User: How does this minibinder sit on its target, a DUF2203 domain-containing protein from Chloroflexota?

Target: MSEKLRYFTFEQANAMVRMIRPMMAEILRLRQLILDRQPEVWPVVEKAAGNGGSREASLAAREFQRLDSLVREIQATGAVIKDINHGLVDFPAMKEEREVYLCWKYGEEEIRFWHEIDTGFASRQPWE

Starting design: MTKEERKKEALKIAKRLAEEFKNGKLTEDEVLASYIAVVFDVLKTVEIDQEDIEEVSDDPEAKKLFKSLVRILKMILQ

Structure prediction before any mutation:
Amino acid sequence: MSEKLRYFTFEQANAMVRMIRPMMAEILRLRQLILDRQPEVWPVVEKAAGNGGSREASLAAREFQRLDSLVREIQATGAVIKDINHGLVDFPAMKEEREVYLCWKYGEEEIRFWHEIDTGFASRQPWE
Amino acid sequence: MTKEERKKEALKIAKRLAEEFKNGKLTEDEVLASYIAVVFDVLKTVEIDQEDIEEVSDDPEAKKLFKSLVRILKMILQ
Repeated sequence: MSEKLRYFTFEQANAMVRMIRPMMAEILRLRQLILDRQPEVWPVVEKAAGNGGSREASLAAREFQRLDSLVREIQATGAVIKDINHGLVDFPAMKEEREVYLCWKYGEEEIRFWHEIDTGFASRQPWE
Repeated sequence: MTKEERKKEALKIAKRLAEEFKNGKLTEDEVLASYIAVVFDVLKTVEIDQEDIEEVSDDPEAKKLFKSLVRILKMILQ
């Protein structure tokens, strides 16, 4: 049997949103930093070899590692990141004995919507 | 170059980078940053799947770093 923490109640999911919100804010910030980083000084393989002190390489690596760590942390809660770029996070839940997703988008104060497992954000419906 | 040709070239370079990391010629930060530079634009148009990742390196550490990078880049480039 799967662990019970795979399904969230509405209240559990909203409690998790409060923890995830600052993580998602940082993810979106780091995403923009990575997307804006245009390495005109791309390491050419032969030229980059043996230069371990590059500030640019260290900054890029740290940004990536931080973003990866935050994504893993959110996923470890049982939440499903559906679209990182728009901050879409789904929480597995049960509605009338069937599996659904509680749907949260970064920027929304709390979860108010759900959708079927095989659908997405555009199909979401008010929870109540 | 076609999308597939760009993918093959990127993976060839990634394989060389993974070997240099394995041999101590690149630090973890250097190989990670180099992987980003090599695959960033390629991932906008083509998939890099698990078979491709396995071909980049048989070294567990180098492979883990490349896999992590591909996973995250796919997510943020979506």

Model: Every structure and binding outcome here is computed rather than measured. Binder helix 2 lies against target Trp42 and the stretch from Ala57 to Gln65. Helix 4 covers target Phe64, Leu67, Val71 and Ile84, with polar links to Arg31, Asp68 and Arg72. Each design is made from the template, the best design so far, and replacements carry forward only when predicted binding improves.

User: What does L26R/I36L/D41H/I72S do?

Model: Binder Ile72 rests against target Phe64, Leu67, Asp68 and Val71. Ile36 also meets target Phe64, while Leu26 and Asp41 contribute little contact. Predicted binding is greatly reduced. Ser72 hydrogen-bonds to target Asp68 but leaves Leu67 and Val71. Lost hydrophobic packing is a likely cause, though it is not isolated.

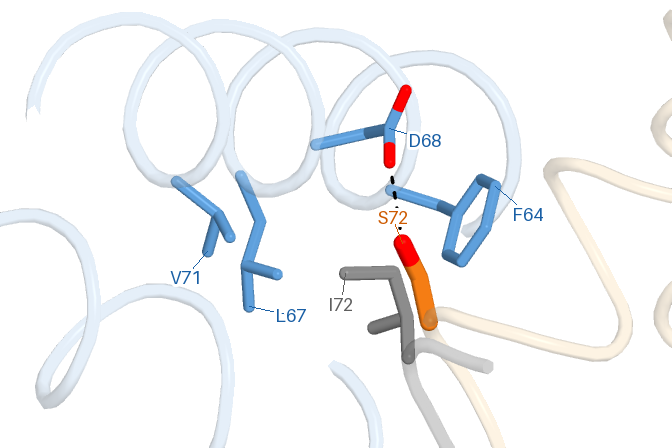
I72S beside target Phe64, Leu67, Asp68 and Val71, with the old side chain gray, the new one orange and target residues blue. Throughout, dashed lines are the polar contacts of just the one model drawn; the discussion ignores those that don't recur across predictions.

User: Binder Ser68 hydrogen-bonds to target Asp68 and Arg72. What about S68P?

Model: This design is predicted to bind far worse. Pro68 only grazes target Asp68. Proline lacks both the hydroxyl and a backbone amide hydrogen, so it probably strains helix 4 as well as removing those bonds.

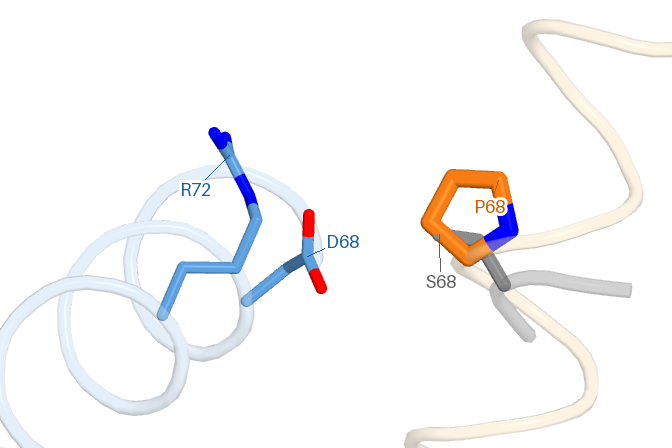
S68P with target Asp68 and Arg72.

User: And E30K?

Model: Binder Glu30 brushes target Ala48, Gly52 and Gly53. The replacement is expected to reduce affinity. Lys30 finds no lasting partner, and binder Met75 trades packing on target Val71 for a backbone hydrogen bond to Asn85. These small shifts do not clearly explain the loss.

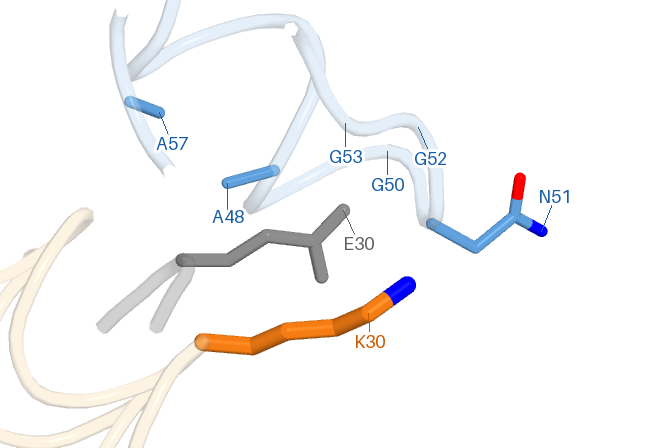
E30K near target Ala48, Gly52 and Gly53.

User: How does L32M/S34Q/D41A/I76V fare?

Model: Binder Leu32 covers target Ala61, Phe64 and Gln65, and Ile76 meets target Arg31, Ile34, Leu67 and Ile84. Ser34 and Asp41 are peripheral. Predicted binding is reduced. Met32 fits loosely, and the shorter Val76 loses target Ile34 and Ile84. Thinner packing at either site could be responsible.

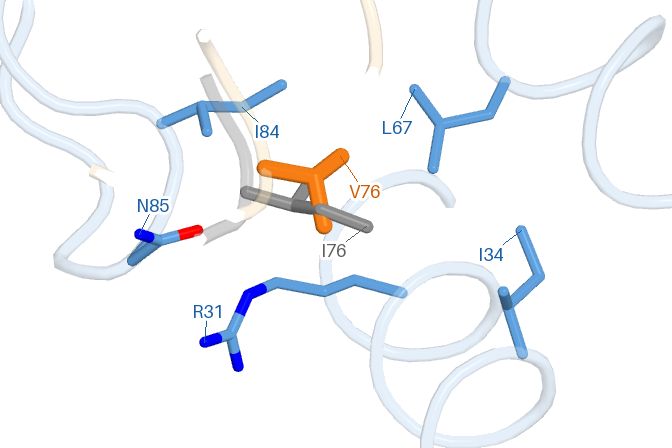
I76V among target Arg31, Ile34, Leu67, Ile84 and Asn85.

User: What happens with F40I/D41I/I76V/L77A?

Model: Binder Phe40 leans on target Leu35, which Leu77 skims. Ile76 sits by target Arg31, and Asp41 is free. The set is predicted to weaken binding severely. No reliable pose emerges, so the idea that shrinking three hydrophobic side chains removes too much surface remains a guess.

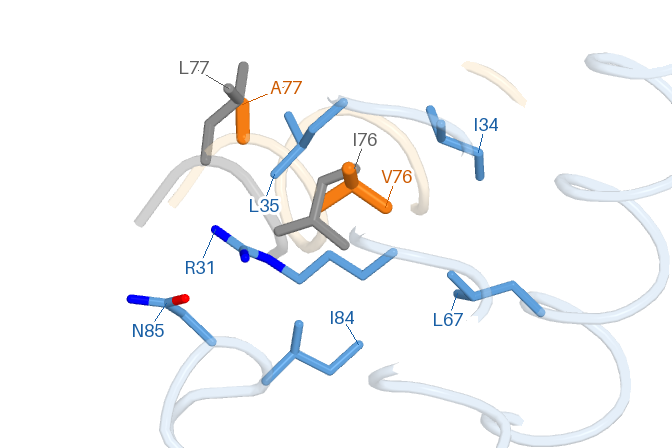
I76V/L77A with target Arg31, Ile34, Leu35 and Ile84.

User: What about L17F/S34V/D41V/M75F?

Model: Binder Leu17 contacts target Val45, and Met75 spans target Val71, Ile81 and Ile84. The other two hardly engage. Predicted binding is much reduced. Phe17 makes only faint contact, and Phe75 retains just target Ile84. Rigid rings may fit these sites less well than aliphatic chains.

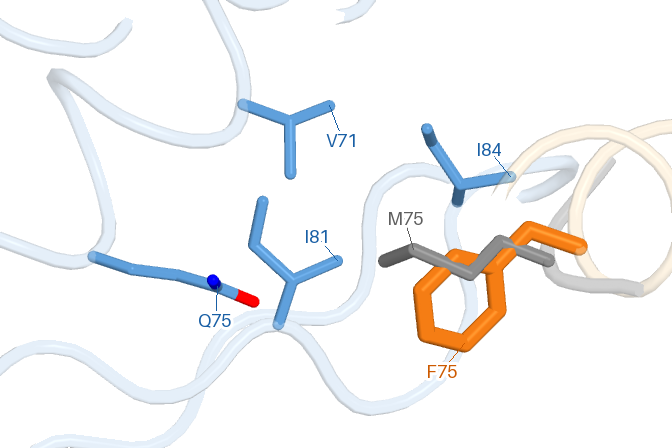
M75F beside target Val71, Gln75, Ile81 and Ile84.

User: And R16Y/E20W/L69I/M75N?

Model: Binder Arg16 and Glu20 lie at the margin, Leu69 touches target Phe64, and Met75 covers that same hydrophobic patch. This combination is expected to reduce affinity sharply, and it has no dependable pose. A polar asparagine plausibly suits the patch poorly, but the other replacements may contribute.

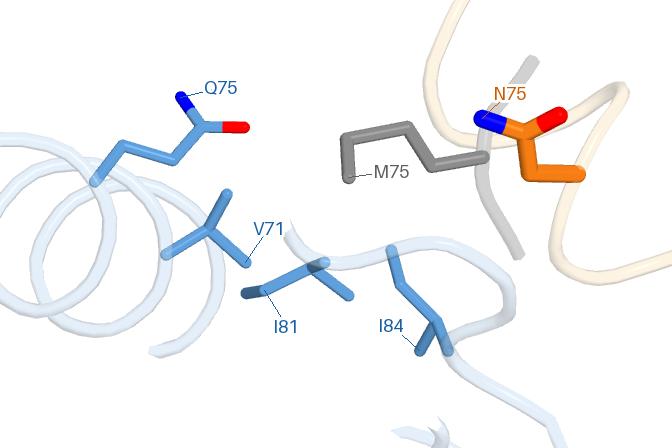
M75N with target Val71, Gln75, Ile81 and Ile84.

User: Binder Leu32 lies on target Ala61, Phe64 and Gln65. What does L32Y do?

Model: It is predicted to weaken binding. Tyr32 keeps all three neighbours, while binder Val38 gains target Val45 and Ile76 loses target Ile84. The larger ring may nudge the helices out of their fit.

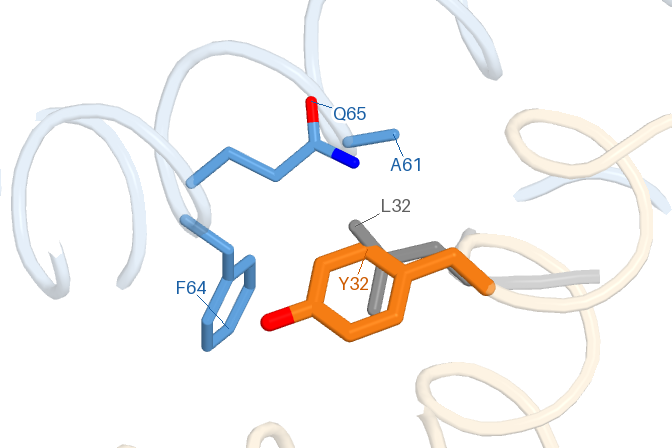
L32Y against target Ala61, Phe64 and Gln65.

User: What about E30Y, where the glutamate skims the target around Gly53?

Model: Predicted binding is essentially unchanged, so the starting design remains the template. Tyr30 lightly touches target Pro43, Val44, Lys47 and Gly53, and binder Ile72 loses target Leu67. The position apparently tolerates a neutral ring better than lysine, without offering it a firm seat.

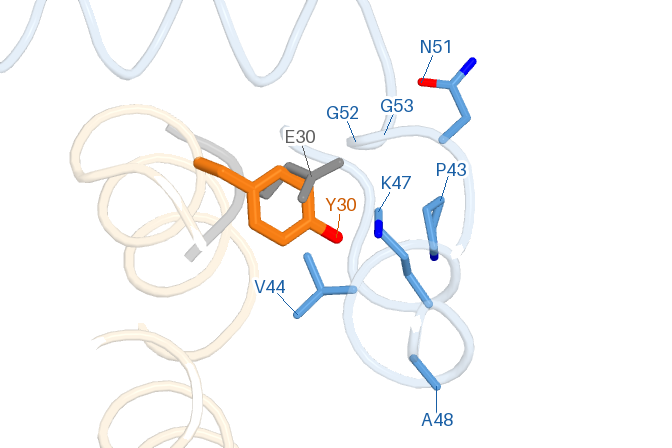
E30Y near target Pro43, Val44, Lys47 and Gly53.

User: And L77Y?

Model: Binder Leu77 has glancing contact with target Leu35 and Asn85. The design is predicted to bind worse. Tyr77 keeps only the light touch on target Asn85, a difference too small to give a clear explanation.

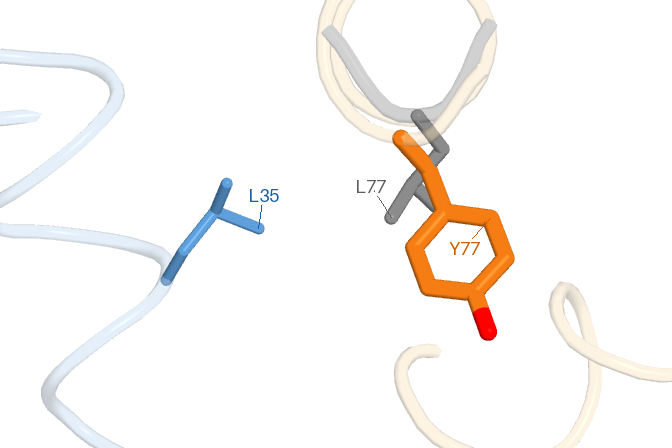
L77Y beside target Leu35.

User: Binder Ile36 rests on target Phe64. What does I36M do?

Model: Predicted binding is improved, and this design becomes the template. Met36 keeps target Phe64 and also reaches Trp42, while binder Met75 gains a backbone hydrogen bond to target Asn85. The longer, unbranched side chain probably fits well between the two aromatic rings.

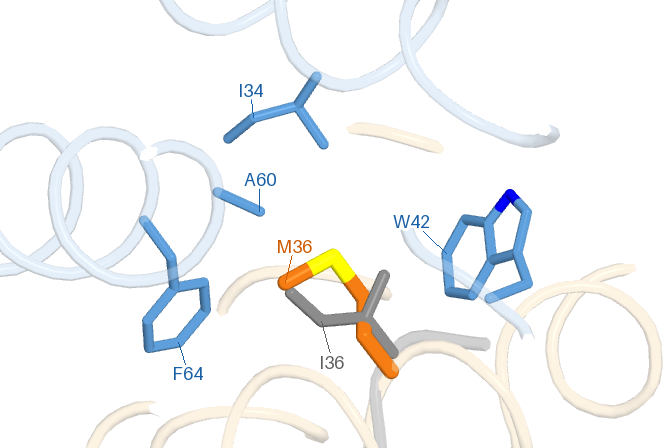
I36M among target Ile34, Trp42, Ala60 and Phe64.

User: How does D29V/A33I/A37F/I76W fare on that template?

Model: Binder Asp29 meets target Ser58 and Ala61, Ala33 faces target Ala57, Ala37 faces target Trp42, and Ile76 contacts target Arg31, Ile34 and Asn85. Predicted binding is drastically reduced, with no trustworthy pose. Enlarging three interface residues at once may keep the surfaces from closing together.

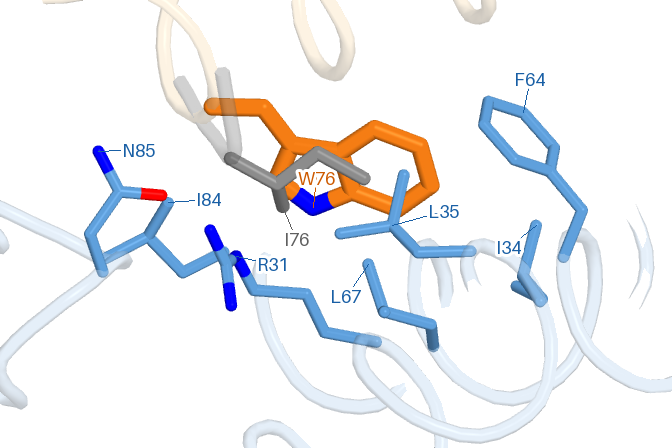
I76W with target Arg31, Ile34, Leu67 and Asn85.

User: What about D29E/L32K/A37S/R71F?

Model: Besides Asp29 and Ala37, this alters binder Leu32, on target Phe64 and Gln65, and Arg71, which forms a salt bridge with target Asp68. The design is predicted to bind much worse. Glu29 gains a salt bridge to target Arg62, but Lys32 packs poorly and Phe71 cannot pair with Asp68. The new charge pair seemingly fails to offset those losses.

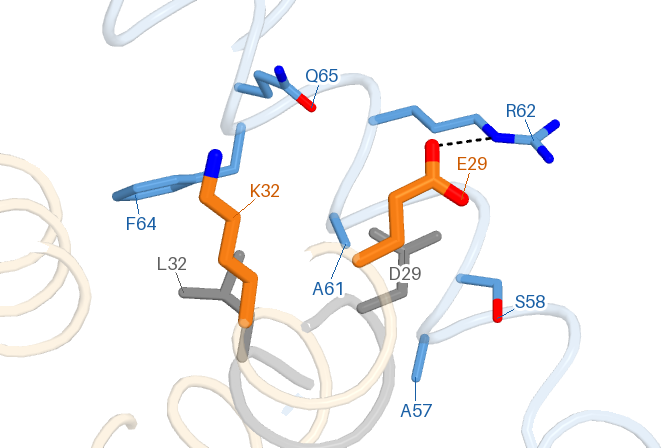
D29E/L32K near target Ala61, Arg62, Phe64 and Gln65.

User: And L32I/A33V/L65F/L69V?

Model: Binder Leu32 and Leu69 both touch target Phe64, Ala33 meets target Ala57, and Leu65 has no stable target contact. The set is expected to enhance affinity, and all four replacements join Met36 in the template. Val33 reaches target Trp42, Ala57, Ala60 and Ala61, and Ile32 adds target Ala61. Val69 keeps its partner, while Phe65 stays off the target. Binder Ser34 also gains a hydrogen bond to the target Val45 backbone. Valine may fill space that alanine left empty, although no replacement can be credited alone.

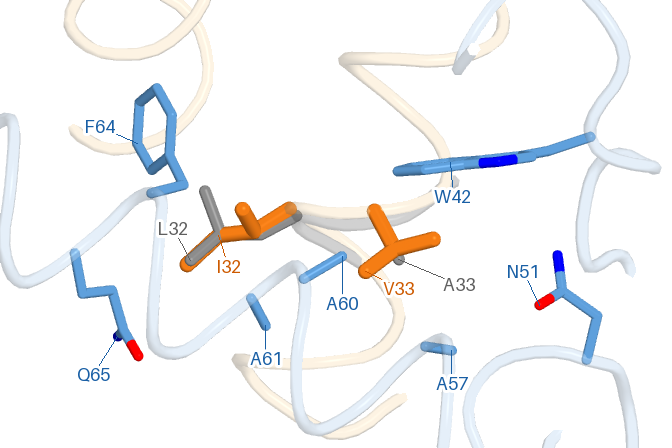
A33V/L32I against target Trp42, Ala57, Ala60, Ala61 and Phe64.

User: What does A37L/F40D/R71N/I76L do?

Model: Binder Phe40 now covers target Leu35, Pro39 and Glu40, while Ala37, Arg71 and Ile76 engage target Trp42, Asp68 and Arg31, respectively. Predicted binding is strongly reduced. Asp40 and Asn71 disengage, and Leu76 loses the backbone bond to target Arg31. Losing both ring packing and the Asp68 salt bridge probably matters, and target Glu40 may repel the new aspartate.

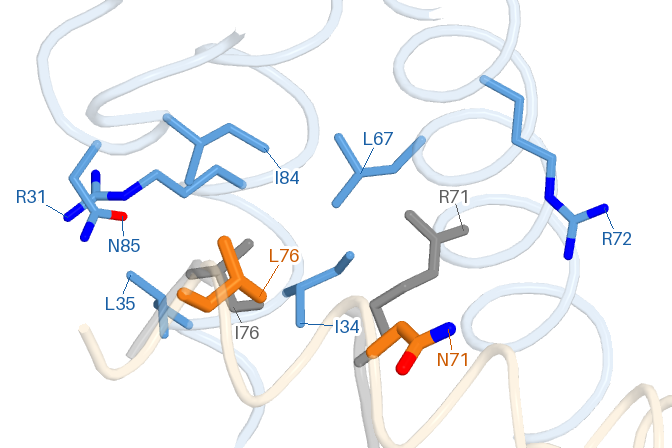
I76L/R71N with target Arg31, Arg72 and Asn85.

User: How about E20L/I32L/S34L/M36I?

Model: Binder Glu20 is marginal, Ile32 lies by target Phe64, Ser34 bonds to target Val45, and Met36 bridges target Trp42 and Phe64. These replacements are predicted to weaken binding. Leu32 keeps the same neighbours, Leu34 exchanges the hydrogen bond for packing, and both Ile36 and Val33 lack contact with target Trp42. Undoing the helpful methionine likely contributes.

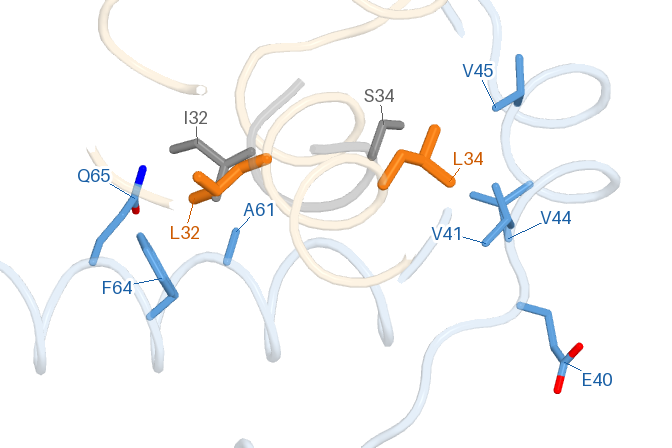
I32L/S34L beside target Val44, Val45, Ala61, Phe64 and Gln65.

User: And I32L/M36I/F40M/V69A?

Model: Binder Ile32, Met36 and Val69 surround target Phe64, and Phe40 lies over target Leu35, Pro39 and Glu40. Predicted binding is reduced. Met40 moves to target Trp42, and Ala69 scarcely reaches Phe64. Ile36 touches both target rings here, so merely contacting them seems insufficient when nearby packing loosens.

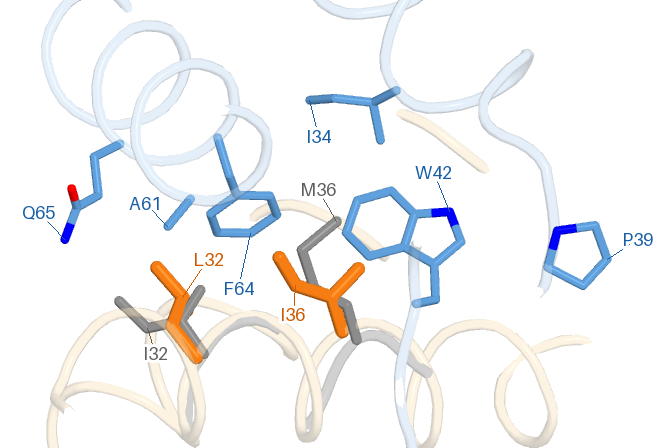
I32L/M36I with target Trp42, Ala61, Phe64 and Gln65.

User: What happens with E28S/E30S/V33Y/M75W?

Model: Both binder glutamates only skim the target. Val33 nestles by target Trp42 and Ala57, and Met75 covers target Val71, Ile81 and Ile84. The set is expected to reduce affinity. Ser30 and Tyr33 hydrogen-bond to target Gly53 and Glu56, respectively, and Trp75 keeps the patch. However, Tyr33 loses target Trp42 and Ala61, and binder Ser34 loses its bond. Extra bulk may disturb the fit despite the new contacts.

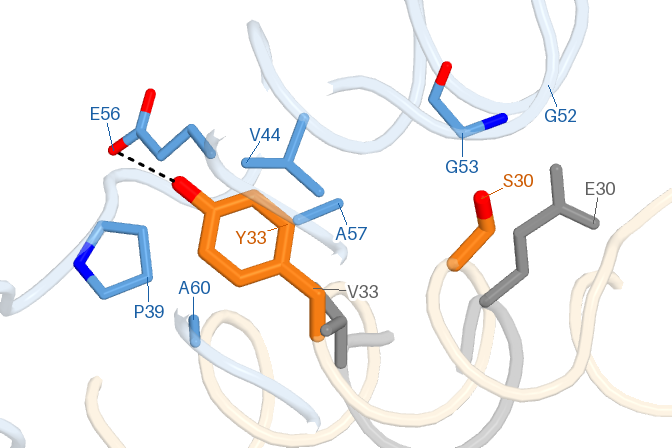
V33Y/E30S near target Gly53, Glu56, Ala57 and Ala60.

User: What about L26Q/E30S/V38K/D41H?

Model: Binder Leu26 and Val38 hold target Val45 and Val44, Glu30 grazes target Gly53, and Asp41 adjoins target Glu40. The design is predicted to bind far worse. The pose shifts, Gln26 and Lys38 lose contact, and His41 meets target Pro39. Polar side chains probably release the loop valines, outweighing any relief of repulsion at target Glu40.

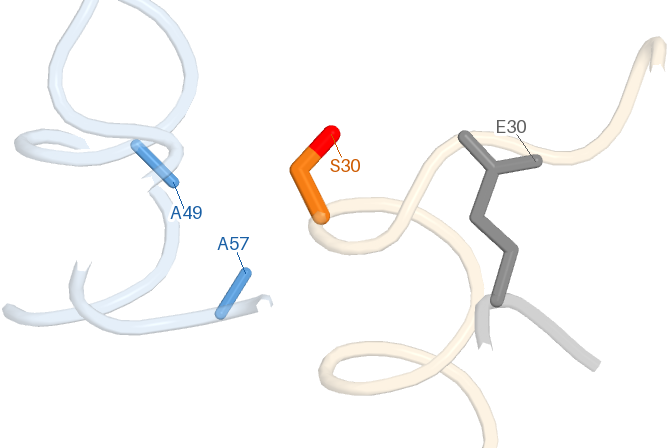
E30S near target Ala49 and Ala57, with the old binder laid onto the new pose.

User: Which design comes out best?

Model: The one carrying L32I/A33V/I36M/L65F/L69V, which is predicted to bind far better than the start and has a confidently modelled interface.

Final design: MTKEERKKEALKIAKRLAEEFKNGKLTEDEVIVSYMAVVFDVLKTVEIDQEDIEEVSDDPEAKKFFKSVVRILKMILQ

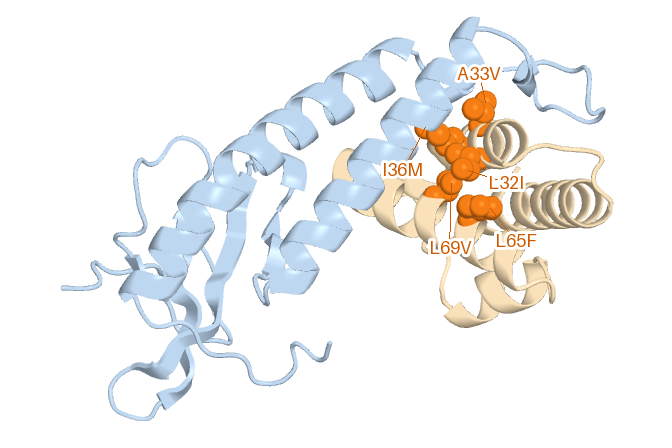
The final complex, with the target pale blue, the binder pale orange and side chains that differ from the start as orange spheres.

User: What does this target want from a binder?

Model: The predictions favor closely fitted hydrophobic side chains around target Trp42 and Phe64. Binder Met36 has the clearest support, from a single replacement, while Ile32, Val33 and Val69 are supported as part of a group. Small Ala37 and aromatic Phe40 extend that face, and Ile72, Met75 and Ile76 provide the packing of helix 4.

At the edges, the models favor aliphatic binder residues at 17, 26 and 38 against target Val44 and Val45, a hydrogen bond from Ser34, and Arg71 paired with target Asp68. They disfavor proline at binder position 68, lysine at 30 and tyrosine at 32 or 77. Less certainly, since those replacements come in combinations, they also disfavor large rings at 33, 37, 75 and 76, and polar residues in place of hydrophobic contacts.